Edits to a nanobody against bacterial serine acetyltransferase

The target is a bacterial serine acetyltransferase, an enzyme in the pathway that makes cysteine. The binder is a nanobody, a single antibody domain that meets its target mainly through three loops, CDR1 to CDR3. Structures and binding effects alike are computed here, not measured in a laboratory.

Target sequence: MMPHPNGIVVHPDAVIGPNCLFFQQVTIGTGPVSGTPVINGHVDIGAGARVLGGVTIGAHARIGANAVVIGDIPEHATAVGIPARVISHGEESRAIESIG
Starting binder sequence: QVQLVESGGGLVQAGGSLRLSCAASGFTISSKTMAWYRQAPGKEREWVAAIQGSGGTTRYADSVKGRFTISRDNAKNTVYLQMNSLKPEDTAVYYCNVNTIDPDGGITHYWGQGTQVTVSA

Predicted starting complex, target first:
């Protein structure tokens, strides 16, 4: 049985959509909300982030490095922090980048 | 080799029902999380429902909760999607899916060719 050489741990019951990018030390597992995560497609999860419990991550969401996600994240949202919170929605517009 | 073949799609009036089947070969579905996705014209493929390998727990997208039921028959190595109370917005090609998680954290997705569901008003 081989270890997890890049530190990524994914619970076998998690639903992982296509074209996701998980950086090193990401954990997808159980947490305060019963169940395991559903992560939709095209989600980027930054290094060291944790997605825990029966939460749903919307397609094209971006999870910041070291964030701890214990609630649902809308599609196209960027979420950061501990606990993670949404800092932008629908990141197709450059106008969001100037608000800081 | 992993192969998934969907069937059961068709044309149905709003409020009607359909049952989709996904016959799997090349692996045993009882140990894997199996999922249904759908793709409407001009839209990205979206997750619909999943059934977990361990314990058989089911999960559903909000848009289909209470109307769709995922199930499996391990003896037939087949996953089903019972779709009730169908709406025009359910019109899509429905795809069966399984993924594998490599020891290094990589994820490989396997898809069927899809089955068309068309819901008329």
């Amino acid at each position: 049985m081989m270890p997890h050489p890049n530190g990524i741990v994914v619970h076998p019951d998690a639903v992982i959509g296509p074209n996701c990018l998980f950086f090193q030390q990401v954990t997808i597992g159980t947490g305060p909300v019963s169940g395991t995560p559903v992560i939709n497609g095209h989600v980027d999860i930054g290094a060291g982030a944790r997605v825990l419990g029966g939460v749903t991550i919307g397609a094209h969401a971006r999870i910041g490095a070291n964030a701890v996600v214990i609630g649902d994240i809308p599609e196209h949202a960027t979420a950061v922090g501990i606990p993670a919170r949404v800092i932008s929605h629908g990141e197709e517009s450059r106008a969001i980048e100037s608000i800081g | 080799q992993v192969q998934l073949v969907e069937s059961g799609g068709g044309l149905v009036q709003a409020g009607g029902s359909l049952r989709l089947s996904c016959a799997a070969s090349g692996f045993t579905i009882s140990s894997k999380t199996m999922a249904w996705y759908r793709q409407a014209p001009g839209k990205e493929r979206e997750w619909v429902a999943a059934i977990q390998g361990s314990g058989g727990t089911t999960r559903y997208a909000d848009s289909v909760k209470g109307r769709f039921t995922i199930s499996r028959d391990n003896a037939k190595n087949t996953v089903y999607l019972q779709m009730n109370s169908l709406k025009p917005e359910d019109t899509a090609v429905y795809y069966c899916n399984v993924n594998t998680i490599d020891p290094d954290g990589g994820i490989t997705h396997y898809w069927g060719q899809g089955t068309q569901v068309t819901v008329s008003a």

Residues are numbered sequentially along each chain, not by an antibody scheme. The starting design sits on a group of target loops. From the binder's CDR2, Gln52 packs against target Asp13 and hydrogen-bonds to Thr36, Ser54 also bonds to Asp13, and the Arg59 side chain reaches the backbone of Thr36. From CDR3, the Asn99 side chain bonds to the backbone of target Ile16, Ile101 rests on Val10, Ile107 covers Ile16 and Phe22, and His109 lies on Gly17 and Pro18. Framework residues Glu44, Trp47 and Trp111 meet target His60, Val38 and Pro18. The surface thus offers greasy patches, exposed backbone groups and one nearby acid, Asp13.

Each variant below changes one residue of the template, meaning the best design so far. An edit is carried forward only if the variant ranks better than the template.

1. The first edit is p.Ile101Val, in CDR3. The variant ranks about the same, and the starting design remains the template. Binder Ile101 packs on target Val10, and the valine does too. Both side chains are greasy and differ little in size, which probably explains the small effect. Elsewhere, binder Thr33 gains packing on target Asp13.

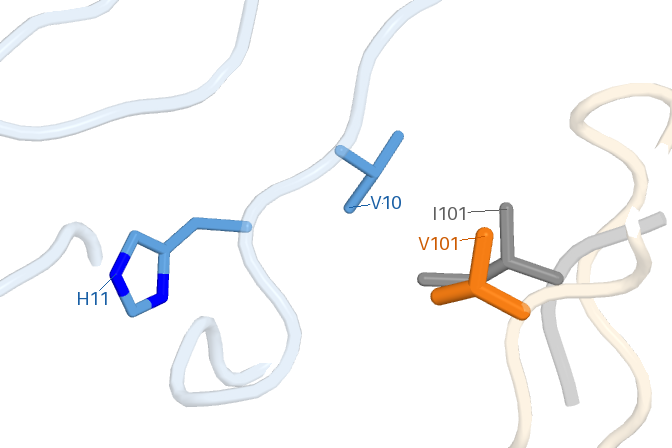
Close-up of p.Ile101Val, with the old side chain in gray, the new one in orange, and target residues Val10 and His11 in blue. These views use one predicted model apiece and draw its polar contacts as dashes; only those that persist from model to model count as bonds in the text.

2. Next comes p.Gly105Thr, also in CDR3. This variant ranks better and becomes the template. The threonine itself makes no steady contact with the target, whereas the glycine just grazed Ile8. The gains lie elsewhere: binder Trp47 now packs on target Asn40, and the Arg59 side chain bonds to the backbone of Gly54 and Val55. These may account for the improvement, but the contacts do not show how position 105 brings them about.

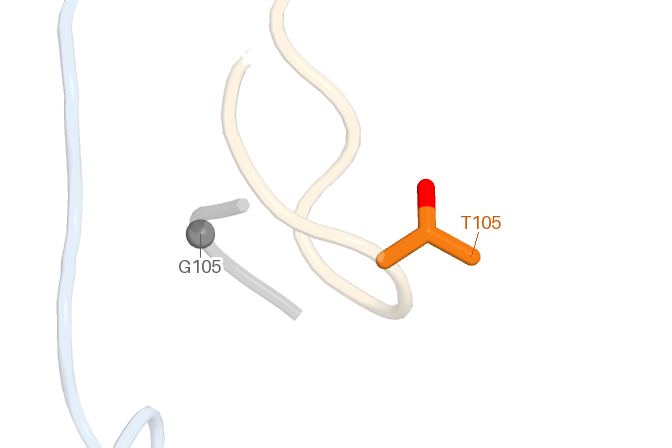
Close-up of p.Gly105Thr, with the old binder laid onto the new pose and no target residue close enough to be drawn.

3. The edit p.Ile107Thr is in CDR3. The modelled interface deteriorates, so the template stands. In the template, Ile107 packs on target Met2, Ile16 and Phe22, a greasy cluster. Threonine, smaller and more polar, keeps only a slight touch on Ile16. Lost greasy contact is the likely reason, though binder Tyr37 also loses its packing on target Pro18.

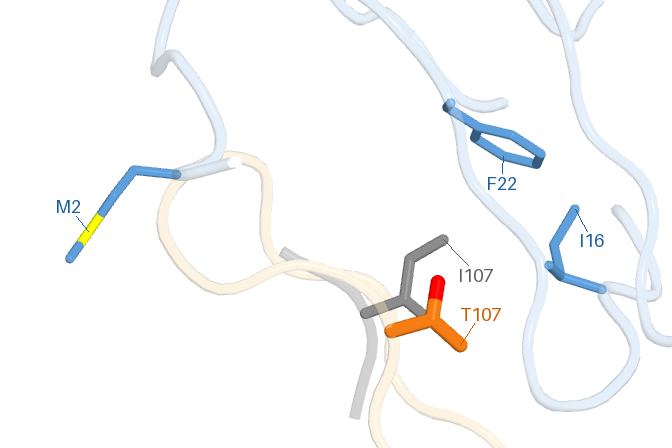
Close-up of p.Ile107Thr, with target residues Met2, Ile16 and Phe22.

4. In CDR1, the edit is p.Ser31Val. Predicted affinity is much lower, and the template is kept. Ser31 only brushes target Asp13, and valine has no steady contact at all. The visible losses are at neighboring binder residues: Tyr37 leaves target Pro18, Trp47 leaves Asn40, and Gln52 trades its bond to the backbone of Asp13 for packing on that residue. Valine's greater bulk may disturb this arrangement.

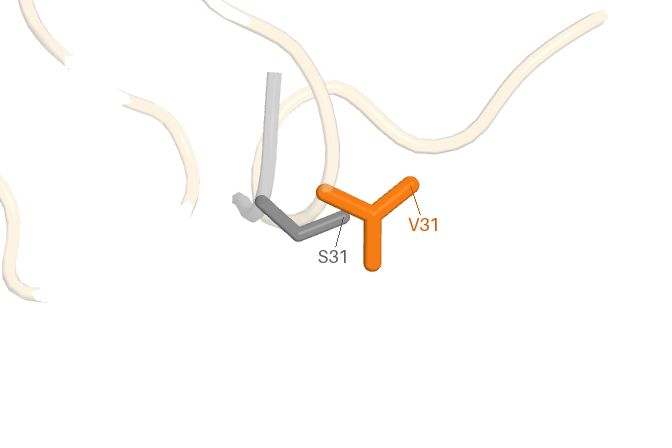
Close-up of p.Ser31Val, with no target residue close enough to be drawn.

5. The edit p.Gly106Leu puts a large greasy side chain in CDR3. The variant ranks about the same as the template, which is unchanged. Gly106 barely meets target Met2, while leucine packs on both Met1 and Met2, a natural greasy match. Binder Trp47, however, loses its packing on target Asn40, and that loss may offset the gain.

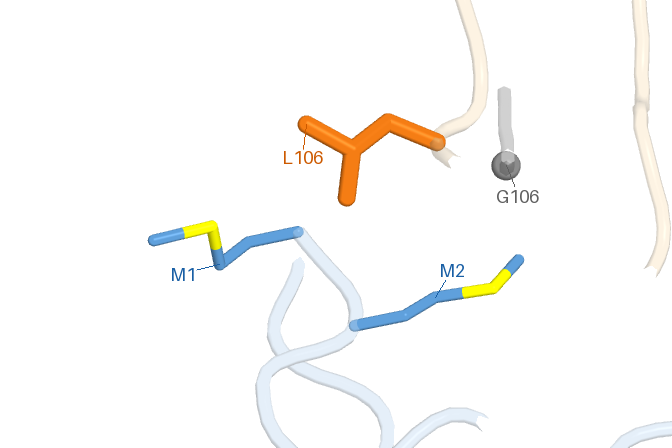
Close-up of p.Gly106Leu, with target residues Met1 and Met2.

6. At CDR2, the edit is p.Gln52Arg. It is computed to be strongly unfavorable, and the template stays. Gln52 is busy in the template: its side chain bonds to the backbone of target Asp13 and Thr36 and to the Thr36 side chain, and it packs on Val15. With arginine, the model cannot settle on a reliable placement, so no new contacts can be read. A plausible reason is that the larger, charged side chain cannot stand in for the neutral one.

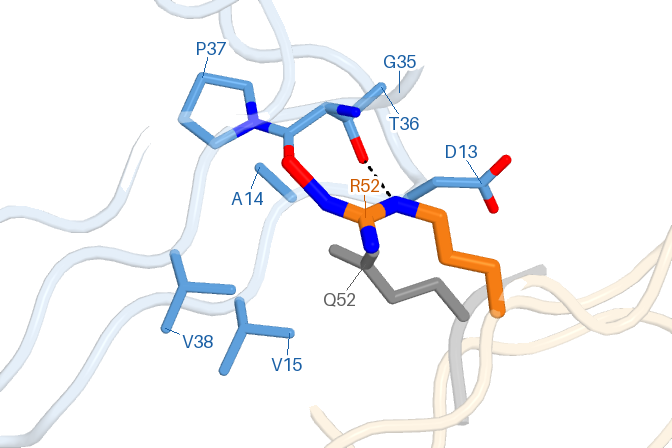
Close-up of p.Gln52Arg, with target residues Asp13, Ala14, Val15, Gly35, Thr36, Pro37 and Val38.

7. The edit p.Gly53Tyr brings a large aromatic residue into CDR2. The variant ranks far worse, leaving the template in place. Glycine only skims target Asp13, whereas tyrosine packs on Pro12 and Asp13 and its own backbone bonds to Asp13. Binder Thr33 also gains a bond to Asp13, Gln52 packs there, and Tyr37 moves from Pro18 to Gly17. In exchange, Gln52 loses its bond to the backbone of Asp13, and Trp47 loses Asn40. The tyrosine's bulk may force these shifts, so extra local contact does not guarantee a better prediction.

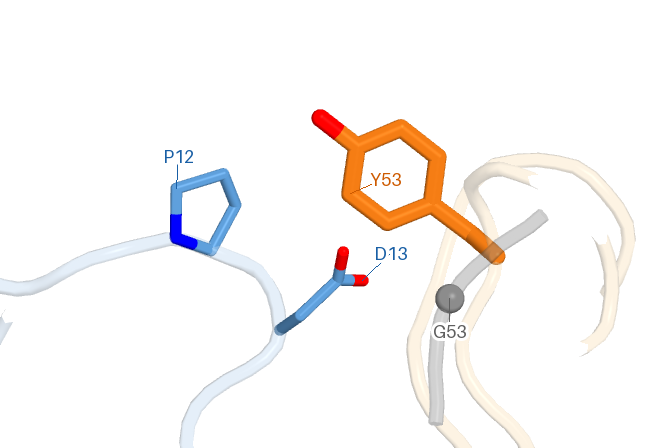
Close-up of p.Gly53Tyr, with target residues Pro12 and Asp13.

8. The edit p.Ser31His returns to CDR1. The variant ranks worse, and the template is not replaced. Like valine here, histidine makes no steady target contact, and the same neighboring contacts change: binder Tyr37 and Trp47 lose target Pro18 and Asn40, while Gln52 packs on Asp13 instead of bonding to its backbone. Histidine is polar and valine is not, so size is the likelier common problem. The contacts do not explain why valine fares worse than histidine.

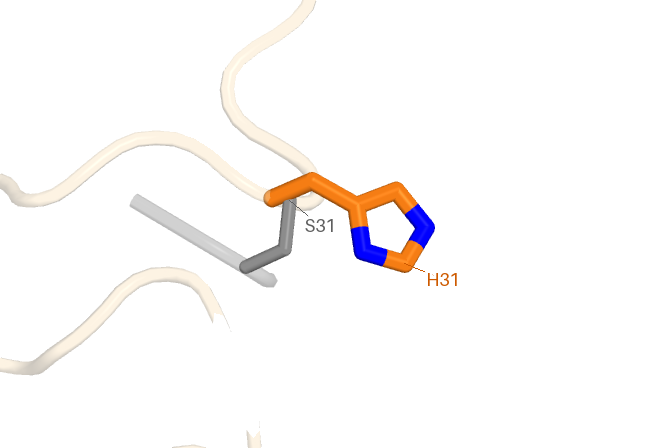
Close-up of p.Ser31His, with no target residue close enough to be drawn.

9. The edit p.Thr33Gln, in CDR1, is computed to be highly unfavorable, and the template holds. The Thr33 side chain bonds to the backbone of target Asp13 and packs on that residue. With glutamine, the predicted placement is too uncertain to interpret. Glutamine is also polar, so its greater length is a more likely cause than any loss of polarity.

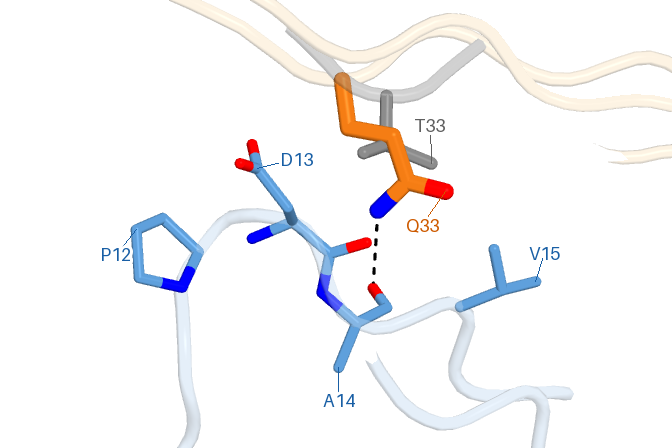
Close-up of p.Thr33Gln, with target residues Pro12, Asp13, Ala14 and Val15.

10. In CDR3, the edit is p.Asn99Gln. Predicted affinity is higher, and this variant is the new template. The Asn99 side chain bonds to the backbone of target Ile16; glutamine keeps that bond and adds one to the backbone of Ala14. The two residues carry the same amide group, so glutamine's extra length probably provides the added reach. Binder Ile107 loses its packing on target Phe22, evidently a tolerable cost in the model.

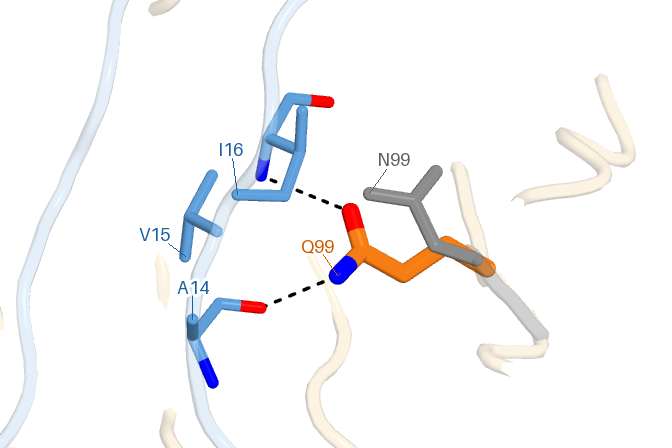
Close-up of p.Asn99Gln, with target residues Ala14, Val15 and Ile16.

11. The edit p.Gly106His is in CDR3. The modelled interface is neither clearly better nor clearly worse, so the template stays. Glycine's faint touch on target Met2 disappears, and histidine makes no steady contact. With so little gained or lost, a neutral result is unsurprising.

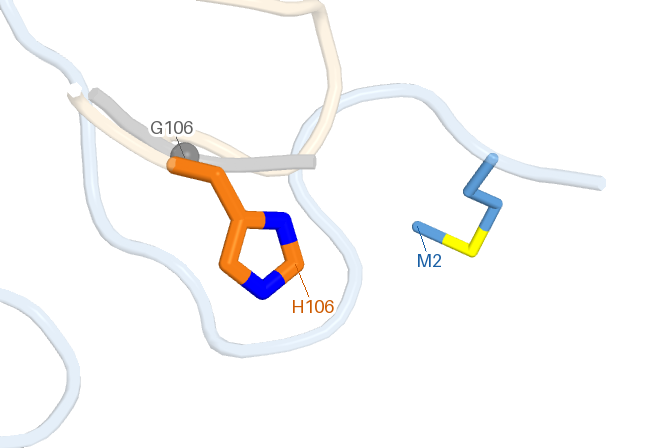
Close-up of p.Gly106His, with target residue Met2.

12. The edit p.Gln99Ala shortens the CDR3 side chain introduced two variants earlier. Predicted affinity falls sharply, and the template is retained. Both bonds from Gln99 to the backbone of target Ala14 and Ile16 vanish, because alanine has no polar side-chain group to replace them. Binder His109 gains a bond to the backbone of Gly17 and packing on Pro18. Yet Gln52 loses its bond to the backbone of Asp13 and its packing on Val15, and Arg59 loses the backbone of Val55.

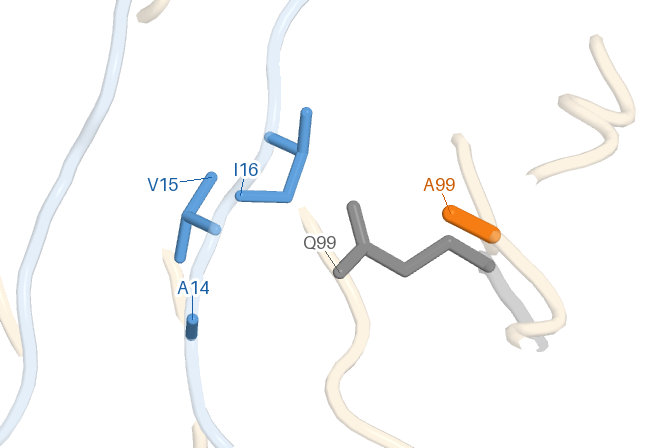
Close-up of p.Gln99Ala, with target residues Ala14, Val15 and Ile16.

13. In CDR2, the edit is p.Gln52Glu. The variant ranks far worse, and the template is unchanged. Glutamate is close to glutamine in size and still bonds to target Thr36, but it carries a negative charge beside the like-charged Asp13. Repulsion there is the likely problem. The bond to the backbone of Asp13 and the packing on Val15 are gone, as are binder Tyr37's packing on Pro18 and Arg59's bond to the backbone of Val55. A new bond from binder Ser54 to Asp13 does not make up for this.

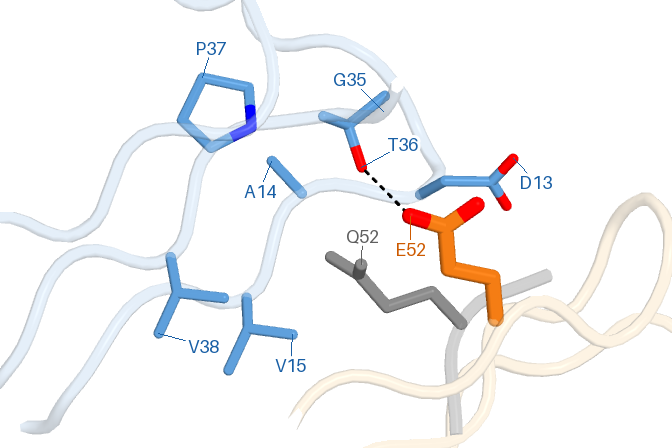
Close-up of p.Gln52Glu, with target residues Asp13, Ala14, Val15, Gly35, Thr36, Pro37 and Val38.

14. The edit p.Thr33Ser is in CDR1. The modelled interface improves, and the variant becomes the template. Serine, smaller than threonine but still polar, keeps the side-chain bond to the backbone of target Asp13. Binder Gln52 gains bonds to the backbone of Thr36 and Pro37, while Tyr37 loses its packing on Pro18. The smaller side chain may give Gln52 more freedom, though the contacts alone cannot prove it.

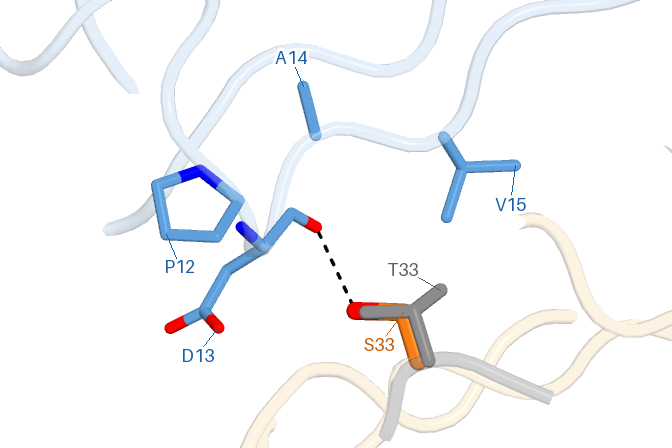
Close-up of p.Thr33Ser, with target residues Pro12, Asp13, Ala14 and Val15.

15. The edit p.Gly106Gln is in CDR3. The variant ranks level with the template, which remains. Neither glycine nor glutamine holds a steady target contact here. The one change is that binder Thr105 now packs on target Ile8, with no clear effect on the ranking.

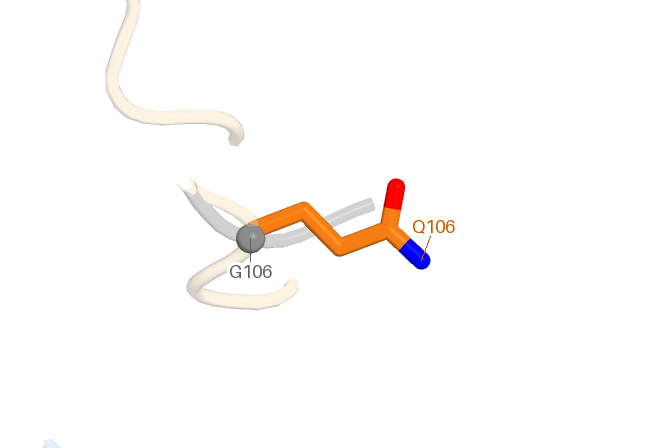
Close-up of p.Gly106Gln, with no target residue close enough to be drawn.

16. At the start of CDR2, the edit is p.Ala50Val. It is computed to be very unfavorable, so the template stays. Alanine only grazes target Val15, while valine packs on it, greasy against greasy. But binder Gln52 loses its own packing on Val15 and its bond to the backbone of Pro37. The added bulk probably crowds Gln52 out of its place.

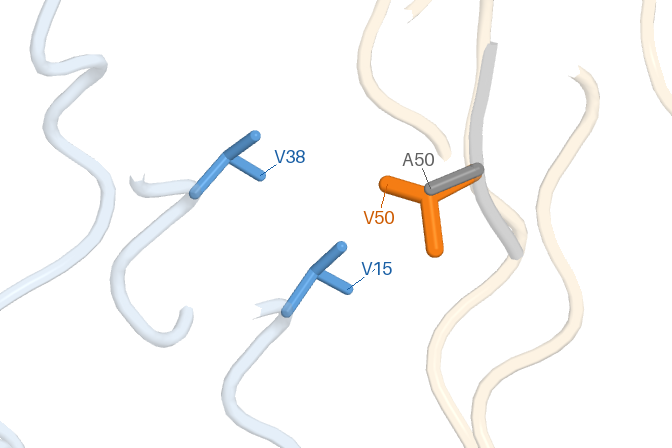
Close-up of p.Ala50Val, with target residues Val15 and Val38.

17. The edit p.Gln52Lys is in CDR2. Predicted affinity is far lower, and the template is kept. Lysine is positively charged and forms a salt bridge with target Asp13, as opposite charges should. Lost, however, are Gln52's bonds to the backbone of Asp13, Thr36 and Pro37, its bond to the Thr36 side chain, and its packing on Val15. Binder Arg59 also loses the backbone of Val55. One salt bridge apparently cannot replace that network.

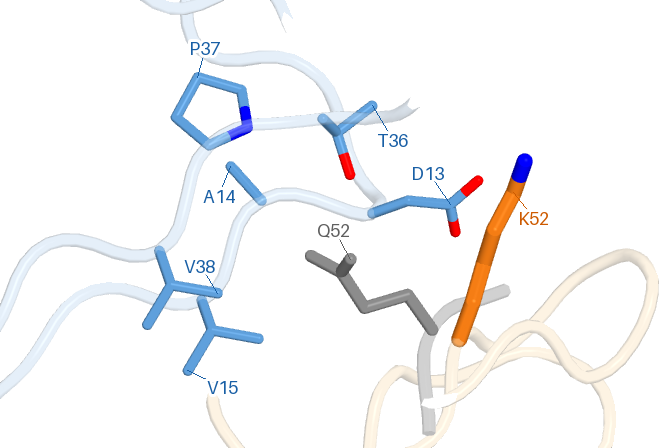
Close-up of p.Gln52Lys, with target residues Asp13, Ala14, Val15, Thr36, Pro37 and Val38.

The best design is therefore the template from variant 14, which carries p.Gly105Thr, p.Asn99Gln and p.Thr33Ser. It ranks far better than the starting design, and its modelled interface is confident.

Final binder sequence: QVQLVESGGGLVQAGGSLRLSCAASGFTISSKSMAWYRQAPGKEREWVAAIQGSGGTTRYADSVKGRFTISRDNAKNTVYLQMNSLKPEDTAVYYCNVQTIDPDTGITHYWGQGTQVTVSA

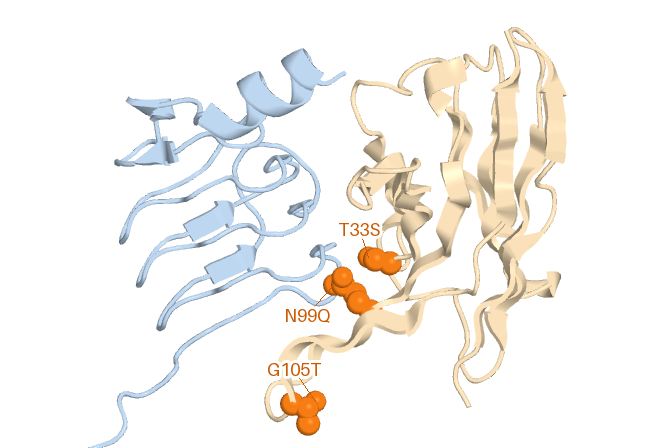
The whole final complex, with the target in pale blue, the binder in pale orange, and the side chains that differ from the start as orange spheres.

What this target wants from a binder

The predictions favor neutral, polar side chains that reach the target's exposed backbone. Position 52 is the clearest case: glutamine bonds to Asp13, Thr36 and Pro37, and arginine, lysine and glutamate all rank far worse. A charge of either sign is best avoided there, even with Asp13 close by.

Position 99 favors a long amide. Glutamine ranks better than asparagine, and alanine, which cannot make the bonds to Ala14 and Ile16, ranks far worse than glutamine. Position 33 favors a small hydroxyl side chain, with serine ahead of threonine and the longer glutamine far behind.

Greasy residues suit the patches around Val10 and Ile16. Isoleucine and valine are about equal at position 101, while threonine at 107 is unfavorable.

Bulk near CDR2 is risky: valine at 50 and tyrosine at 53 both add contacts of their own yet rank far worse. Position 31 in CDR1 also favors its small serine over valine or histidine. Position 106 is tolerant, since leucine, histidine and glutamine change little. Threonine at 105 is favored over glycine, for reasons the contacts leave open.

Glu44, Trp47, Arg59 and His109 also hold the final modelled interface, through His60, Val38, the backbone of Thr36 to Val55, and Pro18. None of them was varied, so their preferences remain untested even in the model.